# A helical minibinder against an SRPBCC family protein

The target was an SRPBCC family protein from Gemmatimonadota, possibly a single domain of it.

Target sequence: MHIYQLRATQTLPIDIHTAWGFFSDPRNLQHITPSDMDFVITSPVPSQIHTGLFISYRLRVPPGVPLRWWTEIKHVEAPSRFVDEQRAGPYRLWYHEHRFTEVDDGVEVEDIVHYALPLGWFGRLAHWLFVRRQLQQIFHFRRQVLDERFPVDHTLETKATA

Starting binder sequence: DEYLIKEYNEVKDEFIELKEMYYNFYQQNKDDELAKEVIEYLKFYIKQYADYLIKLEKEIEKEEEEQQ

Modelled complex:
Amino acid sequence: MHIYQLRATQTLPIDIHTAWGFFSDPRNLQHITPSDMDFVITSPVPSQIHTGLFISYRLRVPPGVPLRWWTEIKHVEAPSRFVDEQRAGPYRLWYHEHRFTEVDDGVEVEDIVHYALPLGWFGRLAHWLFVRRQLQQIFHFRRQVLDERFPVDHTLETKATA
Amino acid sequence: DEYLIKEYNEVKDEFIELKEMYYNFYQQNKDDELAKEVIEYLKFYIKQYADYLIKLEKEIEKEEEEQQ
């Protein structure tokens, strides 16, 4: 089994408790998932995540294939870290660590994903590159939405010139 | 209880839909070597649905036994 890694880092001009409140709320995943995927959470969602929480969601990928994703939340260390791990879904393995670190300009949000493709994909390198490209596109969309939702405070920039 | 039954019914409907997509894709593409990986992926994912339905059936049965 080949295990691949994807890592994405983004600094947002917000405090760490604001970041934690947004990213630890599973209902906000809809806002950072491309709208053409029809993402819906199908399980009960509590007001706060906790270690051992199960979340079920469904989505559709072209050409309309239904996907279900059953996730367990692990290693909740508020406000700095949590993990979501696929217990059943489209990957053979999916382990997604979320890290939040205070920095001078706000909070550094880091996504570290370890994933493996289903058995039989091993001899199709072009297919592996396709999956990696799709994941990069999803995280690119996520970055754009987060930059729009948490824009830089232009008031701070004008204070420096005044 | 009500969540488990709703989840089971929704997953079952998706499972039927996915199997239908598989049969249609297979019939149209069974001689296409490039389609082989898509066929293998659909089989893998259909198995994930089947295994989850079995798990849900056991959980529903367990709750019914505990309520008696």

All structures and binding outcomes here were predicted by evaluating computer-modelled interfaces, and none was measured.

## The binder's two helices

Round 1 swapped in E14K on the binder's first helix, which was predicted to leave it a weaker binder of the target. Neither the starting design nor the variant could be placed reliably on the target, so there were no contacts to compare. The edit reversed a charge, and the loss may have reflected a preference for an acid at this position.

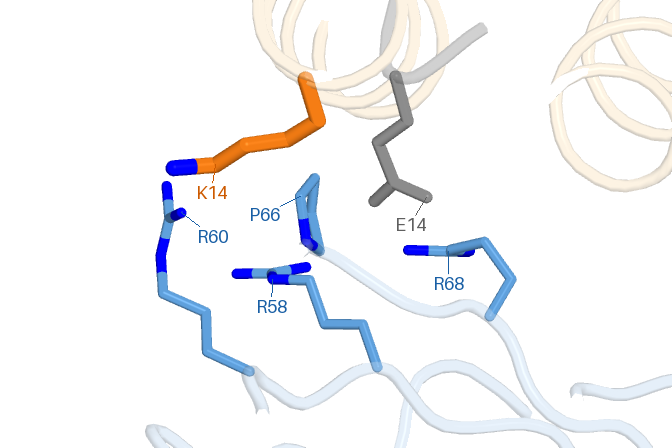
E14K is shown with target R58, R60, P66 and R68, with the old side chain in gray, the new one in orange and the target's residues in blue. The close-ups each come from a single predicted structure, whose polar contacts are dashed; only those that persist from model to model count as bonds in the text.

Round 2 combined E10Y on helix 1 with F44Y on helix 2, and in the model the pair appeared to make binding worse. One edit replaced an acid with an aromatic ring, and the other added a hydroxyl to an existing ring. The binder's position remained uncertain, and the loss could not be assigned to either edit.

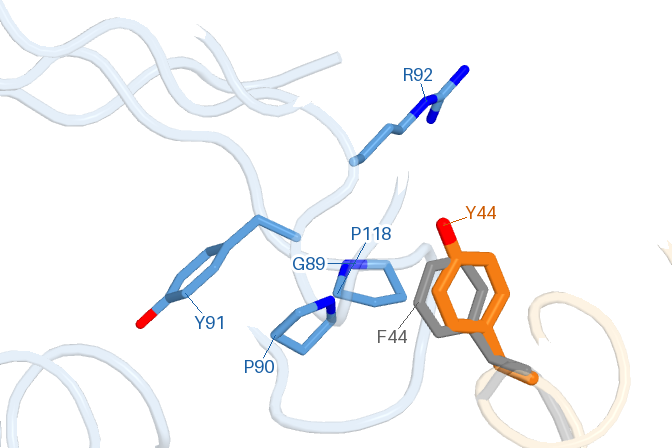
F44Y is shown with target G89, P90, Y91, R92 and P118.

In round 3, the L34M variant was predicted to hold the target about as strongly as the best design so far, still the starting sequence. This helix 2 edit exchanged a branched hydrophobic side chain for a more flexible one of similar size. Neither version docked convincingly, and the edit was not kept.

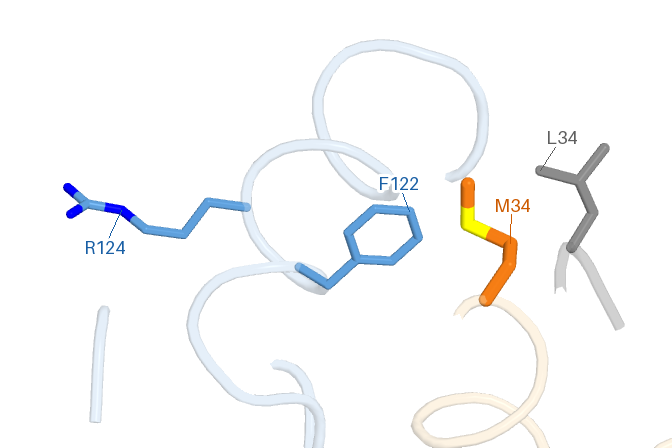
L34M is shown with target F122 and R124.

## The tyrosines of helix 2

In round 4, scoring of Y49E with Y52K placed the pair below the best design so far in predicted binding. No dependable contacts emerged. Both edits put a charge in place of an aromatic ring, so the helix may have lost nonpolar surface that it could have buried against the target.

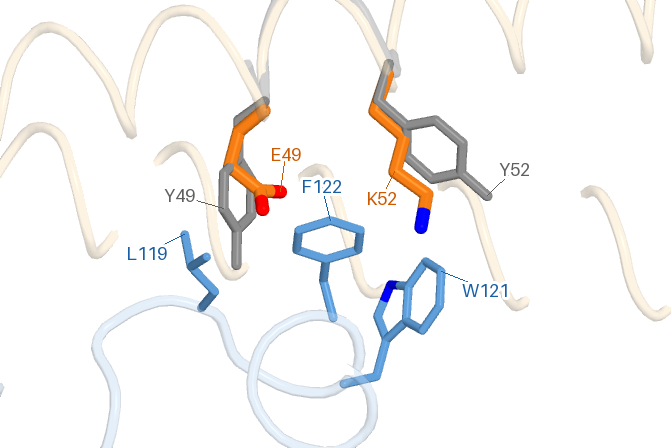
Y49E and Y52K are shown with target L119, W121 and F122, with the old binder laid onto the new pose.

Round 5 tried Y45N, and the computed call was no real difference. A large ring gave way to a short polar amide, but the model could not settle on a binding arrangement with either. The tyrosine stayed in place.

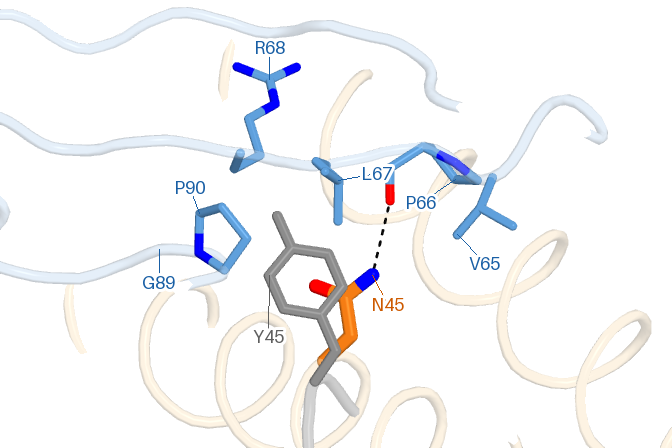
Y45N is shown with target V65, P66, L67, R68, G89 and P90.

Round 6 swapped in Y41E, which was expected to weaken binding. The complex was again too uncertain to read. A carboxylate is costly to remove from water, which could have accounted for the loss if this part of helix 2 needed to lie against a nonpolar surface.

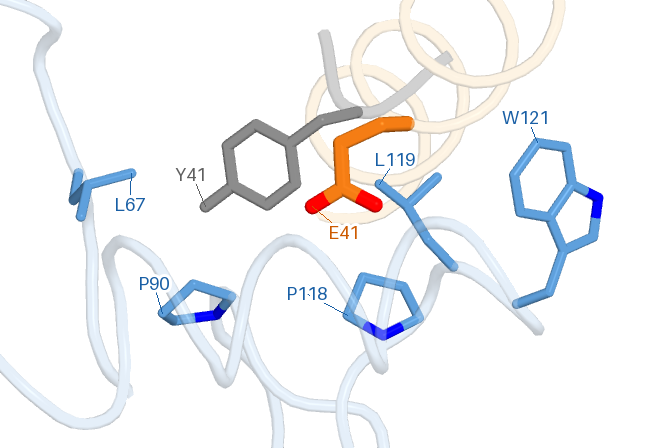
Y41E is shown with target L67, P90, P118, L119 and W121.

In round 7, Y52F appeared to leave the modelled binder no better or worse at binding. The edit removed only the hydroxyl and preserved the ring's bulk. It produced no trustworthy placement and was set aside.

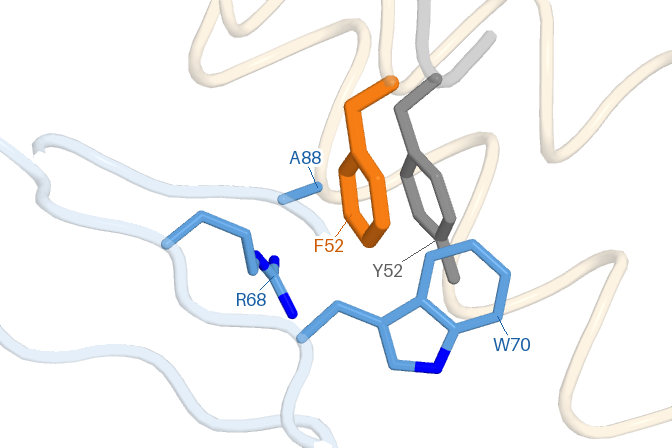
Y52F is shown with target R68, W70 and A88.

In round 8, the Y49D variant had a weaker predicted hold on the target than the best design so far. There were no reliable contacts to explain this. Position 49 had now received an acid in two losing designs, this time as the only edit, which suggested that it tolerated negative charge poorly. Aspartate's low helix propensity may have added to the cost.

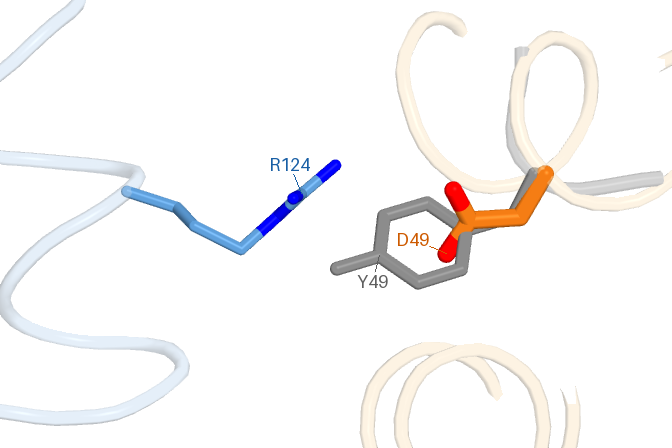
Y49D is shown with target R124, with the old binder laid onto the new pose.

## The N-terminal part of helix 1

In round 9, scoring of E7S placed its predicted binding below that of the best design so far. Serine has neither the charge nor the reach of glutamate, and it favors helices less. With the docking unresolved, any of these differences could have mattered.

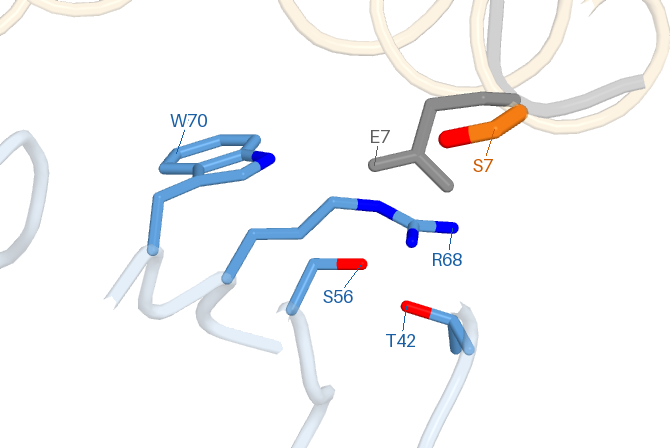
E7S is shown with target T42, S56, R68 and W70.

Round 10 tried V11W, one helical turn further along, and the computed call was worse binding. Tryptophan may have been too large for a position that had held a compact valine, although the models were too uncertain to demonstrate a clash.

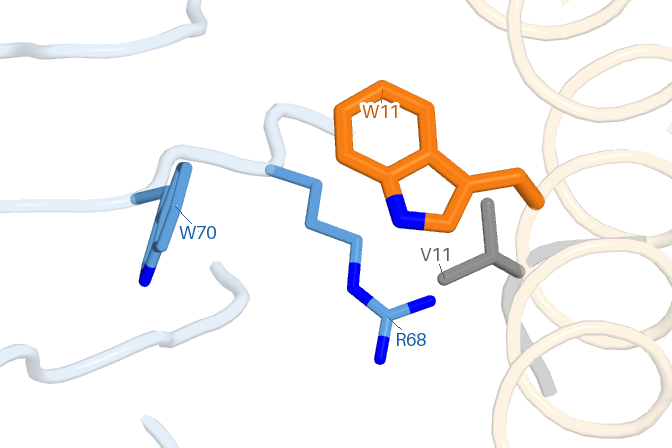
V11W is shown with target R68 and W70.

Round 11 swapped in Y3W, which was predicted to make a stronger binder of the target. Where the tyrosine version had lacked a defined position, the binder now docked with W3 resting against target loop residues S43 and P44. Aromatic rings stack well on proline, and the broader indole plausibly helped anchor this end of the helix. Y3W was carried forward, and edits could now be read against specific contacts.

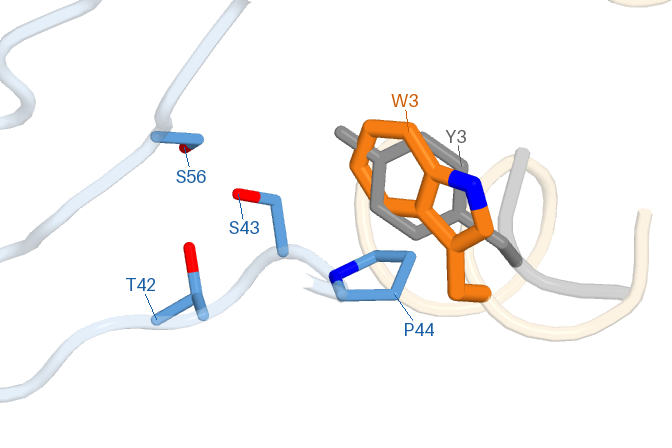
Y3W is shown with target T42, S43, P44 and S56.

## Around the target's P66 to W70 strand

Round 12 returned to Y45N, now alongside W3, and in this model it appeared to improve binding. Binder Y45 had lain against target L67 and hydrogen-bonded to the backbone of target R68. N45 gave up both contacts and bonded to the backbone of target P66 instead.

An amide suits the exposed backbone groups of a strand, and the shorter side chain may have let the helix sit more comfortably. The same edit had been neutral in round 5, so its benefit seemed to depend on W3, perhaps because the binder first needed a settled position. N45 was kept.

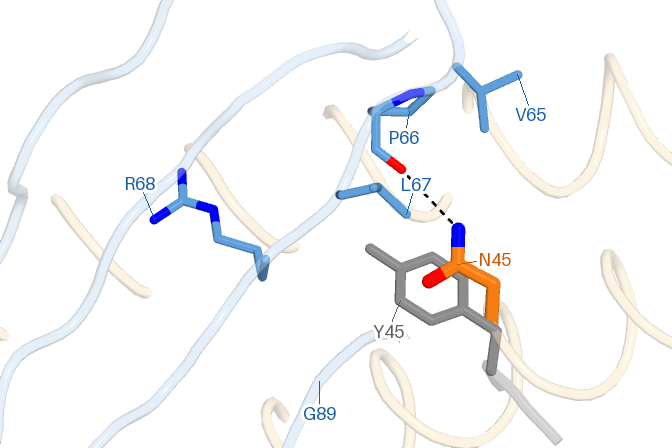
Y45N is shown with target V65, P66, L67, R68 and G89.

In round 13, the variant with E17L on helix 1 and Q48M on helix 2 was predicted to bind more weakly than the best design so far. Binder E17 had formed a salt bridge with target R60, which L17 traded for nonpolar contact with target P66. Binder Q48 had only grazed target W70, A88 and G89, whereas M48 settled against A88 and G89.

The added packing did not yield a net gain. Losing a polar partner for the arginine was one possible cause, but a poorly fitting methionine could not be excluded. Both edits were dropped.

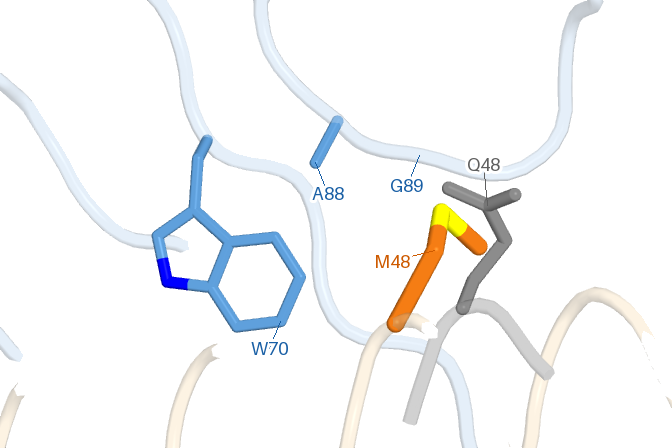
Q48M is shown with target W70, A88 and G89.

In round 14, scoring of Y52M placed it far above the best design so far in predicted binding. Binder Y52 had both packed against and hydrogen-bonded to target W70. M52 lost the hydrogen bond but spread its contact across target R68, W70 and A88. A flexible, unbranched side chain could probably follow this surface better than a rigid ring, which would also fit the lack of benefit from phenylalanine in round 7.

The change reached beyond position 52. Binder E7 gained a hydrogen bond to target W70, and binder F44 came against target Y91. Binder Y41 moved from target P118 to L67, while binder Y49 lost its packing and backbone hydrogen bond at target L67. Part of the gain may therefore have come from a reseating of both helices. M52 was carried forward.

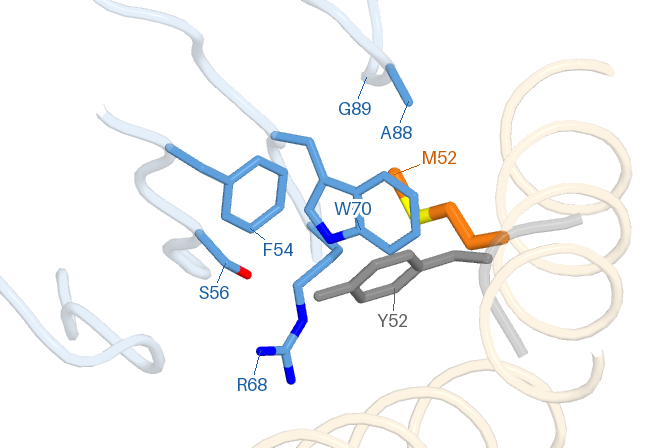
Y52M is shown with target F54, S56, R68, W70, A88 and G89.

Round 15 paired E14D with M52I, and the computed call was far worse binding. Binder E14 had lain against target R58 and P66 and formed salt bridges with target R58 and R68, while M52 had covered target R68, W70 and A88. After the edits, the model could no longer place the binder with confidence.

Both substitutions looked conservative, yet both shortened a side chain. Aspartate may have fallen short of the arginines, and isoleucine, which branches close to the backbone, may have been unable to follow methionine's path. Their separate effects were unknown, and neither was kept.

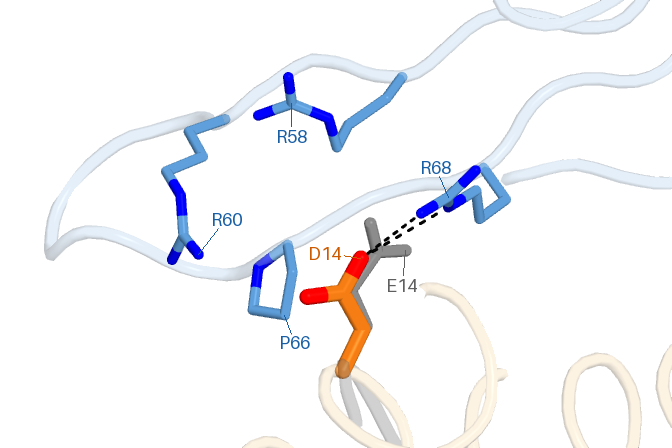
E14D is shown with target R58, R60, P66 and R68.

## Along helix 2 and the flanks of the interface

Round 16 swapped in E37V on helix 2, which was predicted to leave an about equally good binder. Glutamate and valine both leaned on target F122 and A126, and binder Y41 regained contact with target P118. The carbon portion of glutamate apparently served this nonpolar patch as well as valine did. E37 stayed.

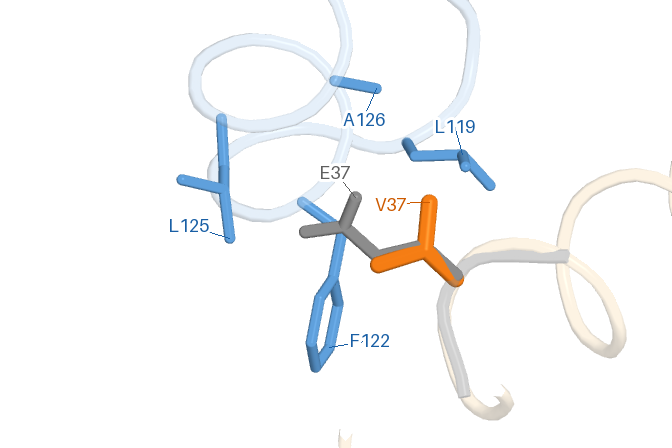
E37V is shown with target L119, F122, L125 and A126.

In round 17, Q48V together with Y49M appeared to leave the modelled binder better at binding the target. Binder Q48 had just brushed target G89, whereas V48 sat against both A88 and G89. Binder Y49 had packed against target R68 and hydrogen-bonded to its backbone, and M49 lay against target L67 instead. Elsewhere, binder E10 gained a salt bridge with target R58, while binder E14 lost its packing on that arginine and binder Y41 lost contact with target L67.

A compact valine plausibly suited the small alanine and glycine, and methionine offered the leucine a nonpolar partner, unlike the acids tried earlier at position 49. Neither edit was tested alone, so the credit belonged to the pair. Both were carried forward.

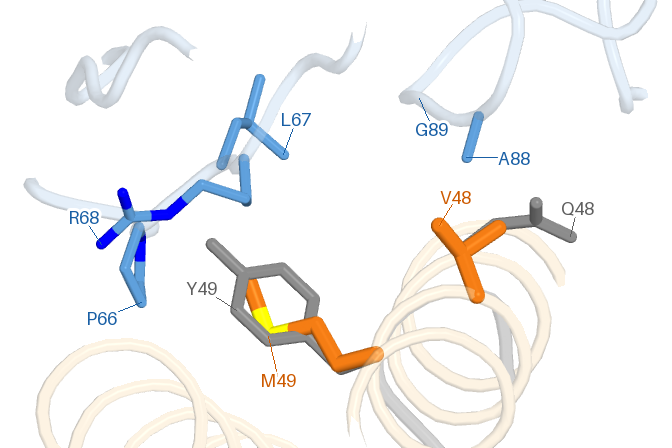
Y49M and Q48V are shown with target P66, L67, R68, A88 and G89.

In round 18, the E17Q variant was predicted to bind about as strongly as the best design so far. The salt bridge from binder position 17 to target R60 became a hydrogen bond, and contact with target P66 persisted. A neutral polar partner thus seemed sufficient for this arginine, something the leucine of round 13 could not have supplied. E17 was retained.

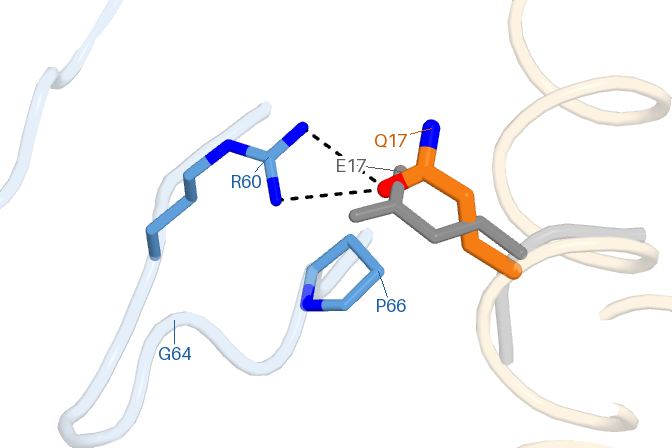
E17Q is shown with target R60, G64 and P66.

In round 19, scoring of V11I with E37I placed the pair level with the best design so far in predicted binding. Binder I11 rested against target R68, as V11 had. Binder E37 had touched target F122, and I37 reached A126 as well, while binder N45 gained contact with target L67. The extra nonpolar contact brought no clear benefit, echoing round 16, and the pair was not adopted.

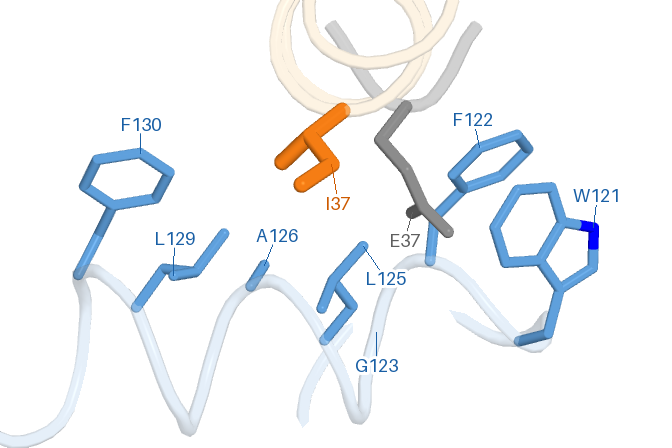
E37I is shown with target W121, F122, G123, L125, A126, L129 and F130.

## The whole interface

The best design overall came from round 17 and carried Y3W, Y45N, Q48V, Y49M and Y52M. It was predicted to bind far better than the starting design, with a confidently modelled interface.

Final binder sequence: DEWLIKEYNEVKDEFIELKEMYYNFYQQNKDDELAKEVIEYLKFNIKVMADMLIKLEKEIEKEEEEQQ

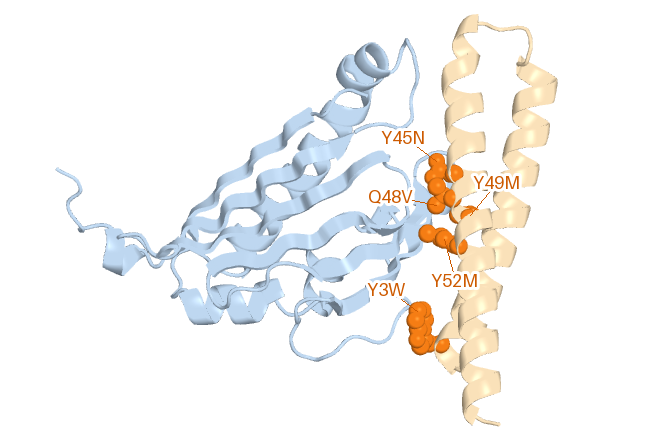
The final complex is shown with the target in pale blue, the binder in pale orange and the side chains that differ from the start as orange spheres.

On helix 1, the predictions favored a large aromatic anchor followed by a stripe of long polar side chains. Binder W3 covered target S43, P44 and F54. Binder E7, E10 and E14 formed salt bridges with target R68, with E10 also reaching target R58 and E7 hydrogen-bonding to target T42, S56 and W70. Position 17 met target R60 with either glutamate or glutamine. A modest hydrophobic residue suited position 11, and binder L18 and M21, never edited, covered the target's V65 and P66 patch.

On helix 2, the predictions favored smaller or more flexible side chains over several of the original tyrosines. The clearest case was methionine at position 52, against target R68, W70 and A88. The V48 and M49 pair covered target A88, G89 and L67. Asparagine was preferred at position 45 once W3 was present, although it ended up against target P90, so its earlier backbone hydrogen bond may not have been essential. Binder F44 lay against target P90, Y91, R92 and P118, and binder K55 and L56 against target W70. Position 37 gained nothing evident from becoming hydrophobic.

The predictions argued against serine at binder position 7, tryptophan at 11, lysine at 14 and acids at 41 or 49, although these were all tested before the binder had a reliable placement. They argued most strongly against shortening the side chains at 14 and 52 together, which suggested that reach and shape mattered on this surface even when charge and hydrophobicity were preserved.